User: The target is a HicB family protein from Cyanophyceae: MKLSIELDTEEDGRFIAAVPEIPGVLVYGFTQQEAIAKAQALALRVLAEQVEHGEATQQLLTLFRLPPELATESIASTST
The starting nanobody, numbered sequentially along the chain: EVQLVESGGGLVQAGGSLRLSCVASGIISSDNAMAWYRQPPGNERDWVATIIGKRTRYADSVKGRFTVSRDNAKNTLYLQMNSLEPEDTATYYCWDQKHLIWGQGTLVTVSS

Computed backbone of the complex, before any changes:
Amino acid sequence: MKLSIELDTEEDGRFIAAVPEIPGVLVYGFTQQEAIAKAQALALRVLAEQVEHGEATQQLLTLFRLPPELATESIASTST
Amino acid sequence: EVQLVESGGGLVQAGGSLRLSCVASGIISSDNAMAWYRQPPGNERDWVATIIGKRTRYADSVKGRFTVSRDNAKNTLYLQMNSLEPEDTATYYCWDQKHLIWGQGTLVTVSS
């Protein structure tokens, strides 16, 4: 799983960062690095919410290796 | 403590227009993004539009037809939907980036 950062500038000189794979992520920063870091942090918080609510994509879930005893059994996802 | 309440959904014929509202119970800032998402029946939630400051972004499927705006004095986010198509049928959700909260959703049904 790979997330992208798009960076742009506002008319007032602030930087704005976006994560296209998570389109709601759009943040300001006073520097490029601040905007990037805020976008990265927000993207991770959005993904965490998806995991907590059983809405995470398979790509996200495969960042983790399950215990072997669970990898051969189906673990039913509970929709909320 | 911030709550979001969407309204303005309903049944509309293709080609019609509808304006959705999202009222926030707390103060919202133009320095933090707010967004509209929609969930078509039986499908995942899709991003529709985002506003931060004066900057707006739109999904390709709605670009040119939908306009997001915000009235900070009224703590209200709007989505003006024009030239509606049956594919726009969905529950529309307001999202506040700062607090990572969703509204309850408002159903929009577009009939042919």

Model: All structures and binding outcomes here are computed, not measured.

User: Are leucine in place of the binder's Ile52 and phenylalanine in place of its Leu100 likely to strengthen binding?

Model: Yes, likely by a lot. Leu100 touches only target Arg45, whereas Phe100 also reaches Leu42, Val46 and Glu49, plausibly covering that helix better. Leu52 keeps target Leu26 and Tyr28 and adds Val27. Both mutations enter the parent sequence.

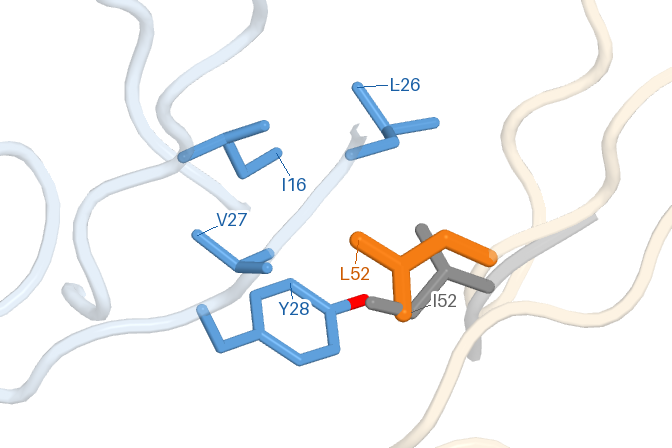
Leucine (orange) in place of Ile52 (gray), with target Leu26, Val27 and Tyr28 (blue). In every panel, a dashed line is a polar contact in that particular model; some don't hold up in repeat predictions, and the text doesn't count them.

User: Would I regret ordering tyrosine in place of Asp31, methionine in place of Gln97 and aspartate in place of Phe100?

Model: Probably; predicted binding gets far worse. No reliable complex emerges, but the mutations remove Asp31's salt bridge to target Arg14, Gln97's hydrogen bond to the target's Leu26 backbone, and the ring against the helix.

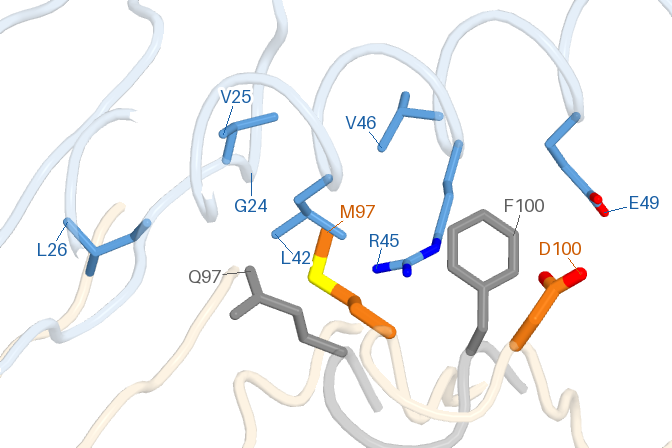
Methionine in place of Gln97 and aspartate in place of Phe100, with target Leu26, Leu42 and Glu49.

User: With arginine in place of both Lys54 and Phe100, does binding match, exceed or fall short of the parent's?

Model: It falls far short in the prediction. Position 54 makes no lasting contact either way. Arg100 pairs with target Glu49 but loses Val46 and sits near Arg45, which may repel it.

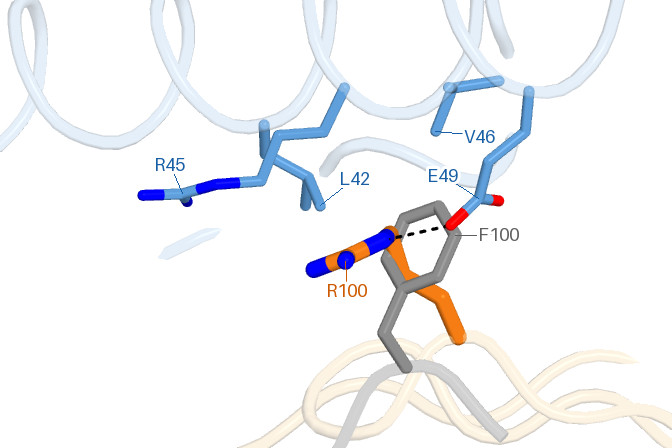
Arginine in place of Phe100, with target Arg45, Val46 and Glu49.

User: Do histidine in place of Arg55 and tyrosine in place of Phe100 make the binder stickier?

Model: No, less sticky as modelled. His55 trades salt bridges with target Asp8 and Glu10 for a hydrogen bond to Glu10. Tyr100 hydrogen-bonds to target Glu49 but loses Leu42, and binder Trp102 loses its own bond to Glu49.

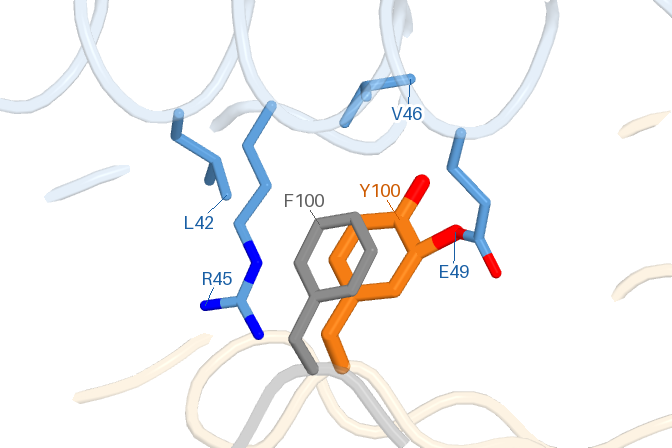
Tyrosine in place of Phe100, with target Leu42 and Glu49.

User: Are phenylalanine in place of Leu52 and isoleucine in place of Gln97 likely to help?

Model: No, they are predicted to weaken binding greatly. Phe52 adds target Ile16, but Ile97's hydrocarbon side chain cannot hydrogen-bond to the target's Leu26 backbone. Binder positions 97 and 100 both lose target Leu42, and these losses may outweigh the new packing.

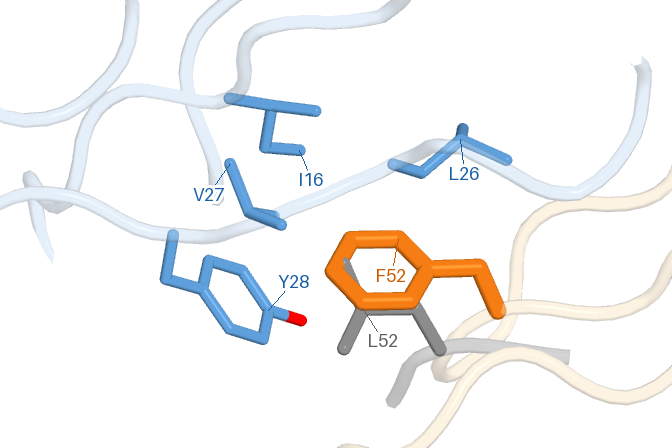
Phenylalanine in place of Leu52, with target Ile16, Leu26 and Tyr28.

User: Would I regret glycine in place of Ser30, asparagine in place of Asp31 and valine in place of Leu52?

Model: Probably; computed binding drops sharply, with no trustworthy pose to explain why. Ser30 only grazes target Tyr28, but losing the charge facing target Arg14 or shortening Leu52 could matter.

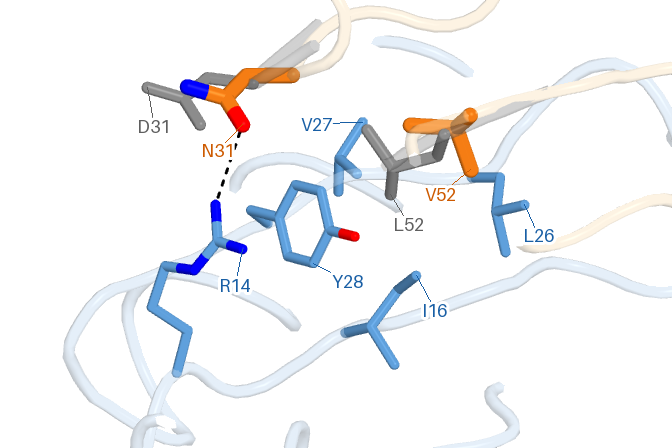
Valine in place of Leu52 and asparagine in place of Asp31, with target Arg14, Leu26 and Tyr28.

User: How do asparagine in place of Asp31, aspartate in place of Gly53 and arginine in place of His99 compare with the parent?

Model: They exceed its predicted binding, and all three join the parent sequence. The salt bridge to target Arg14 moves from position 31 to Asp53, while Asn31 hydrogen-bonds to that arginine. Asp53 also rests against target Tyr28, which glycine hardly reaches. These gains may offset its closeness to the negative target Glu10. Arg99 makes no stable contact.

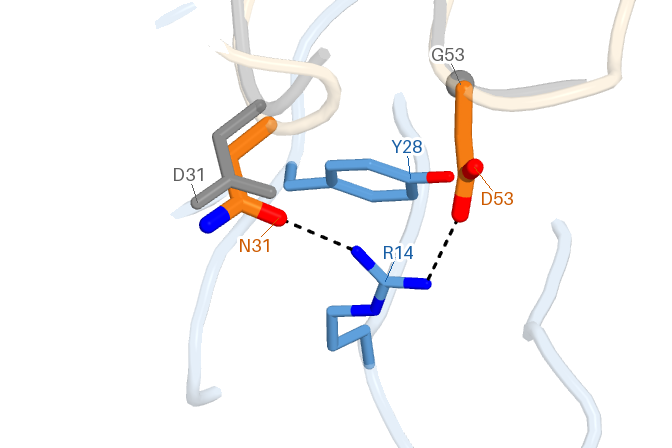
Asparagine in place of Asp31 and aspartate in place of Gly53, with target Arg14 and Tyr28.

User: Does asparagine in place of Phe100 make it stickier?

Model: No, it is predicted to be far less sticky. Asn100 hydrogen-bonds to target Glu49 but gives up all the ring's packing on the helix. This lone mutation suggests that a polar bond cannot replace that broad nonpolar contact.

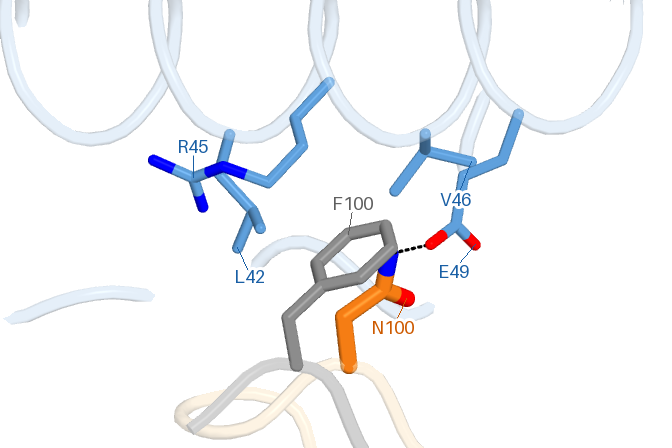
Asparagine in place of Phe100, with target Leu42, Arg45, Val46 and Glu49.

User: Is binding likely to strengthen with threonine in place of Leu52, asparagine in place of Gln97 and glutamine in place of Phe100?

Model: No, it is expected to weaken severely. The binder's placement becomes uncertain, perhaps because two hydrophobic contacts turn polar and the side chain reaching the target backbone shortens.

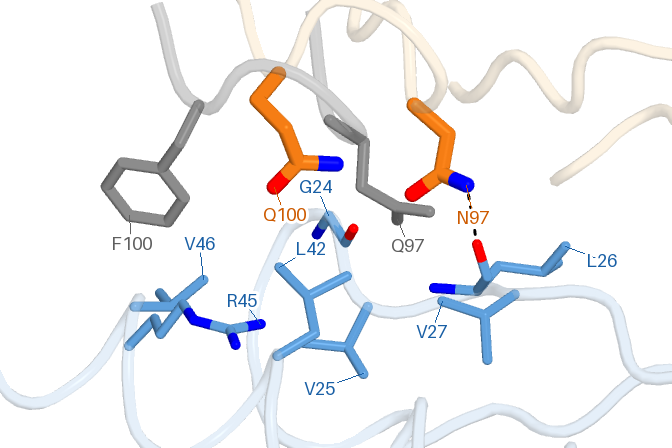
Asparagine in place of Gln97 and glutamine in place of Phe100, with target Leu26, Leu42 and Val46.

User: Would I regret ordering tyrosine in place of Leu52 and glutamate in place of Phe100?

Model: Probably; modelled binding is much worse, and no convincing arrangement appears. Glutamate would bring negative charge near target Glu49, and tyrosine might crowd the target strand, but both explanations are guesses.

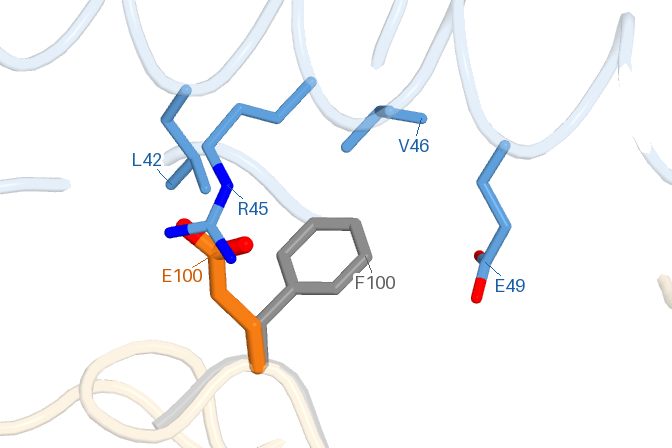
Glutamate in place of Phe100, overlaid on the parent's pose, with target Arg45 and Glu49.

User: Do glutamate in place of Asp53 and tryptophan in place of Arg57 retain the parent's binding?

Model: They fall far short in the prediction, without a dependable pose. Tryptophan cannot keep Arg57's salt bridge to target Glu6, and the longer Glu53 may fit poorly against target Arg14 and Tyr28. This round cannot separate the two.

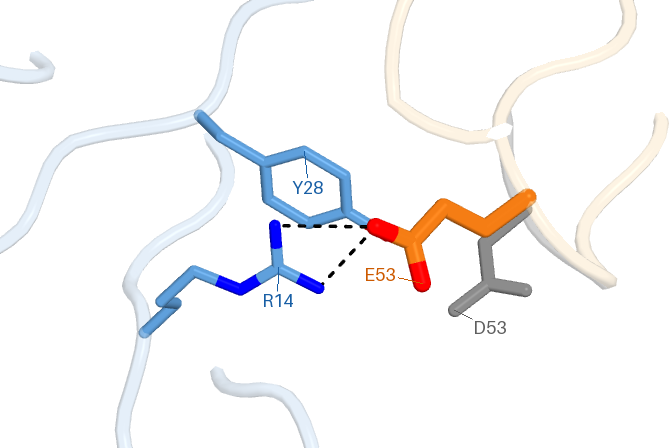
Glutamate in place of Asp53, with target Arg14 and Tyr28.

User: Does leucine in place of Thr50 make it stickier?

Model: Yes, stickier as modelled, so it enters the parent sequence. Leu50 gives up a hydrogen bond to the target's Pro23 backbone but packs against Gly24 as well as Leu26, and binder Gln97 gains a bond to the Gly24 backbone. The snugger fit apparently outweighs the losses, which include binder Arg57's bridge to target Glu6.

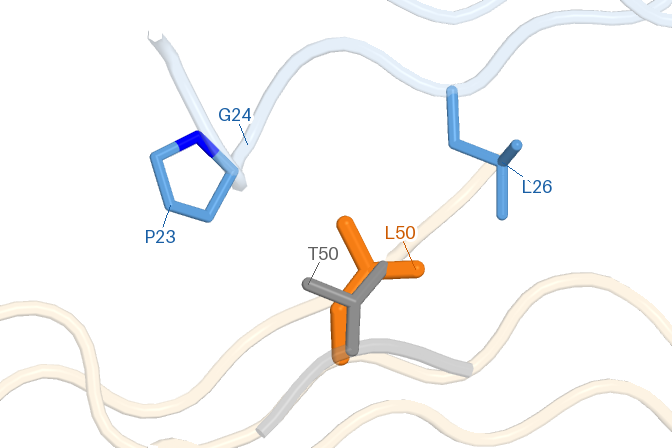
Leucine in place of Thr50, with target Pro23, Gly24 and Leu26.

User: Is arginine in place of Ser30 likely to strengthen binding?

Model: No, it is predicted to be about neutral. Serine merely brushes target Tyr28, and arginine lies near the like-charged target Arg14 at no evident cost. The parent keeps Ser30.

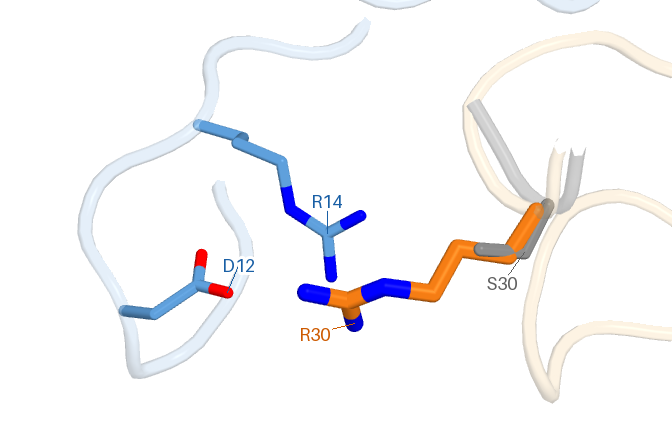
Arginine in place of Ser30, with target Asp12 and Arg14.

User: Would I regret aspartate in place of Asn31 and leucine in place of Phe100?

Model: Probably; predicted binding gets worse. Asp31 regains its salt bridge to target Arg14, but Leu100 touches only target Arg45. The reduced coverage of the helix seems the likelier cause.

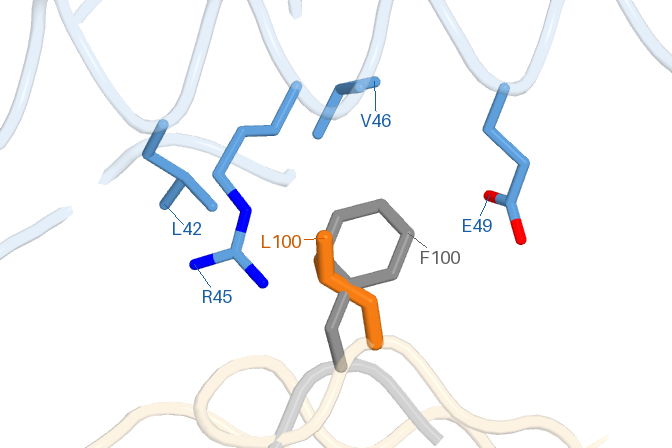
Leucine in place of Phe100, with target Leu42, Arg45, Val46 and Glu49.

User: Where do tyrosine in place of Leu50 and isoleucine in place of Leu52 stand against the parent?

Model: Far short of its computed binding. Both keep the same packing partners, and Tyr50 even adds hydrogen bonds to the target backbone at Gly24 and Leu26, so the contacts don't explain this result.

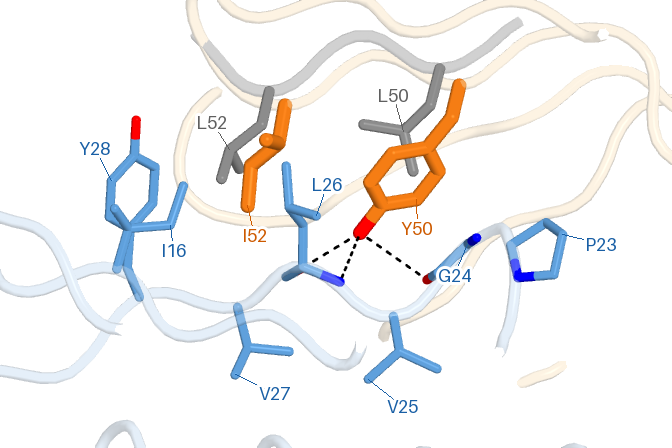
Tyrosine in place of Leu50 and isoleucine in place of Leu52, with target Gly24, Leu26 and Tyr28.

User: Do threonine in place of Arg57 and tryptophan in place of Phe100 make it stickier?

Model: No, far less sticky in the prediction. Thr57 loses target Leu26. Trp100 keeps the helix contacts and hydrogen-bonds to target Glu49, but binder Gln97 and Trp102 lose their bonds to target Leu26 and Glu49, respectively. The larger ring may displace its neighbours.

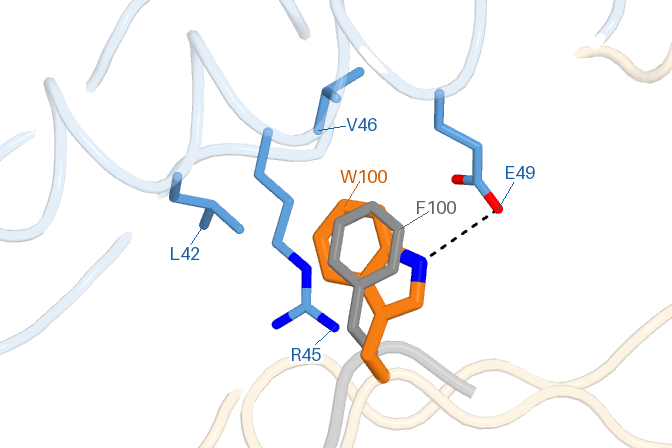
Tryptophan in place of Phe100, with target Leu42, Arg45, Val46 and Glu49.

User: Are methionine in place of Arg57 and glutamine in place of Arg99 likely to strengthen binding?

Model: No, they are expected to weaken it. Met57 only skims target Leu26, where arginine packs against it. Position 99 hardly meets target Arg45 either way, so position 57 is the more plausible cause.

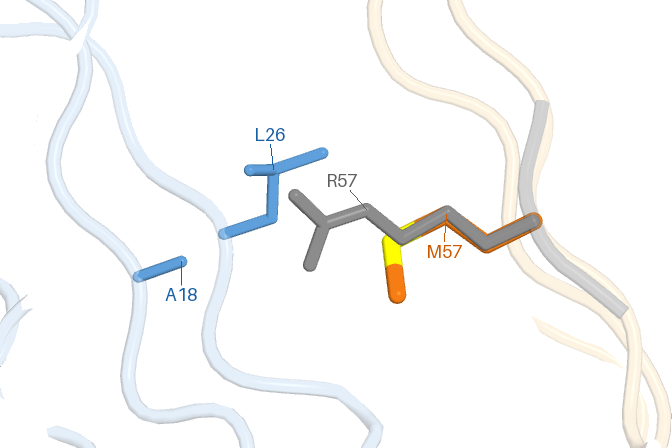
Methionine in place of Arg57, with target Ala18 and Leu26.

User: Which design comes out best?

Model: The one carrying Asn31, Leu50, Leu52, Asp53, Arg99 and Phe100, with a confidently modelled interface and far better predicted binding than the start: EVQLVESGGGLVQAGGSLRLSCVASGIISSNNAMAWYRQPPGNERDWVALILDKRTRYADSVKGRFTVSRDNAKNTLYLQMNSLEPEDTATYYCWDQKRFIWGQGTLVTVSS

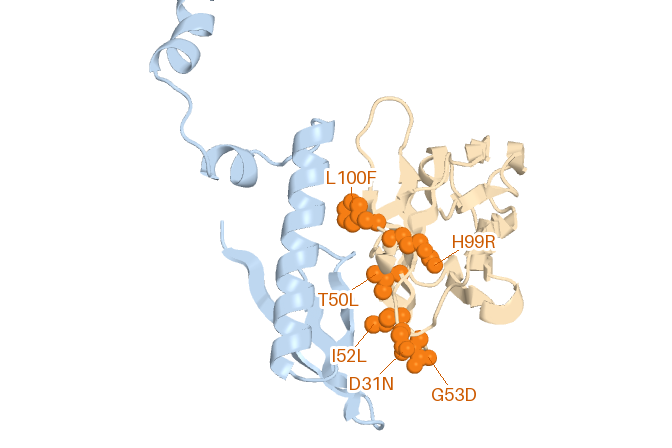
The final complex, with the target pale blue, the binder pale orange and the changed side chains as orange spheres.

User: What does this target want from a binder?

Model: The predictions favor a hydrophobic centre with polar partners around it. Binder Phe100 covers the target helix at Leu42, Arg45, Val46 and Glu49. Every variant replacing it fares worse, though only asparagine is tested alone. Leucines at binder positions 50 and 52 suit the target stretch from Gly24 to Tyr28, with direct evidence for Leu50. Binder Gln97 hydrogen-bonds to that stretch's backbone, while Trp47, Trp95, Trp102 and Arg57 add packing across the site.

At the edge, the predictions favor complementary partners: binder Arg55 for target Asp8 and Glu10, and binder Asp53 and Asn31 for target Arg14. They argue against charged or small polar residues at binder position 100 and, less certainly because those mutations come in groups, against aromatics at 50 or 52 and against replacing Arg55, Arg57 or Gln97.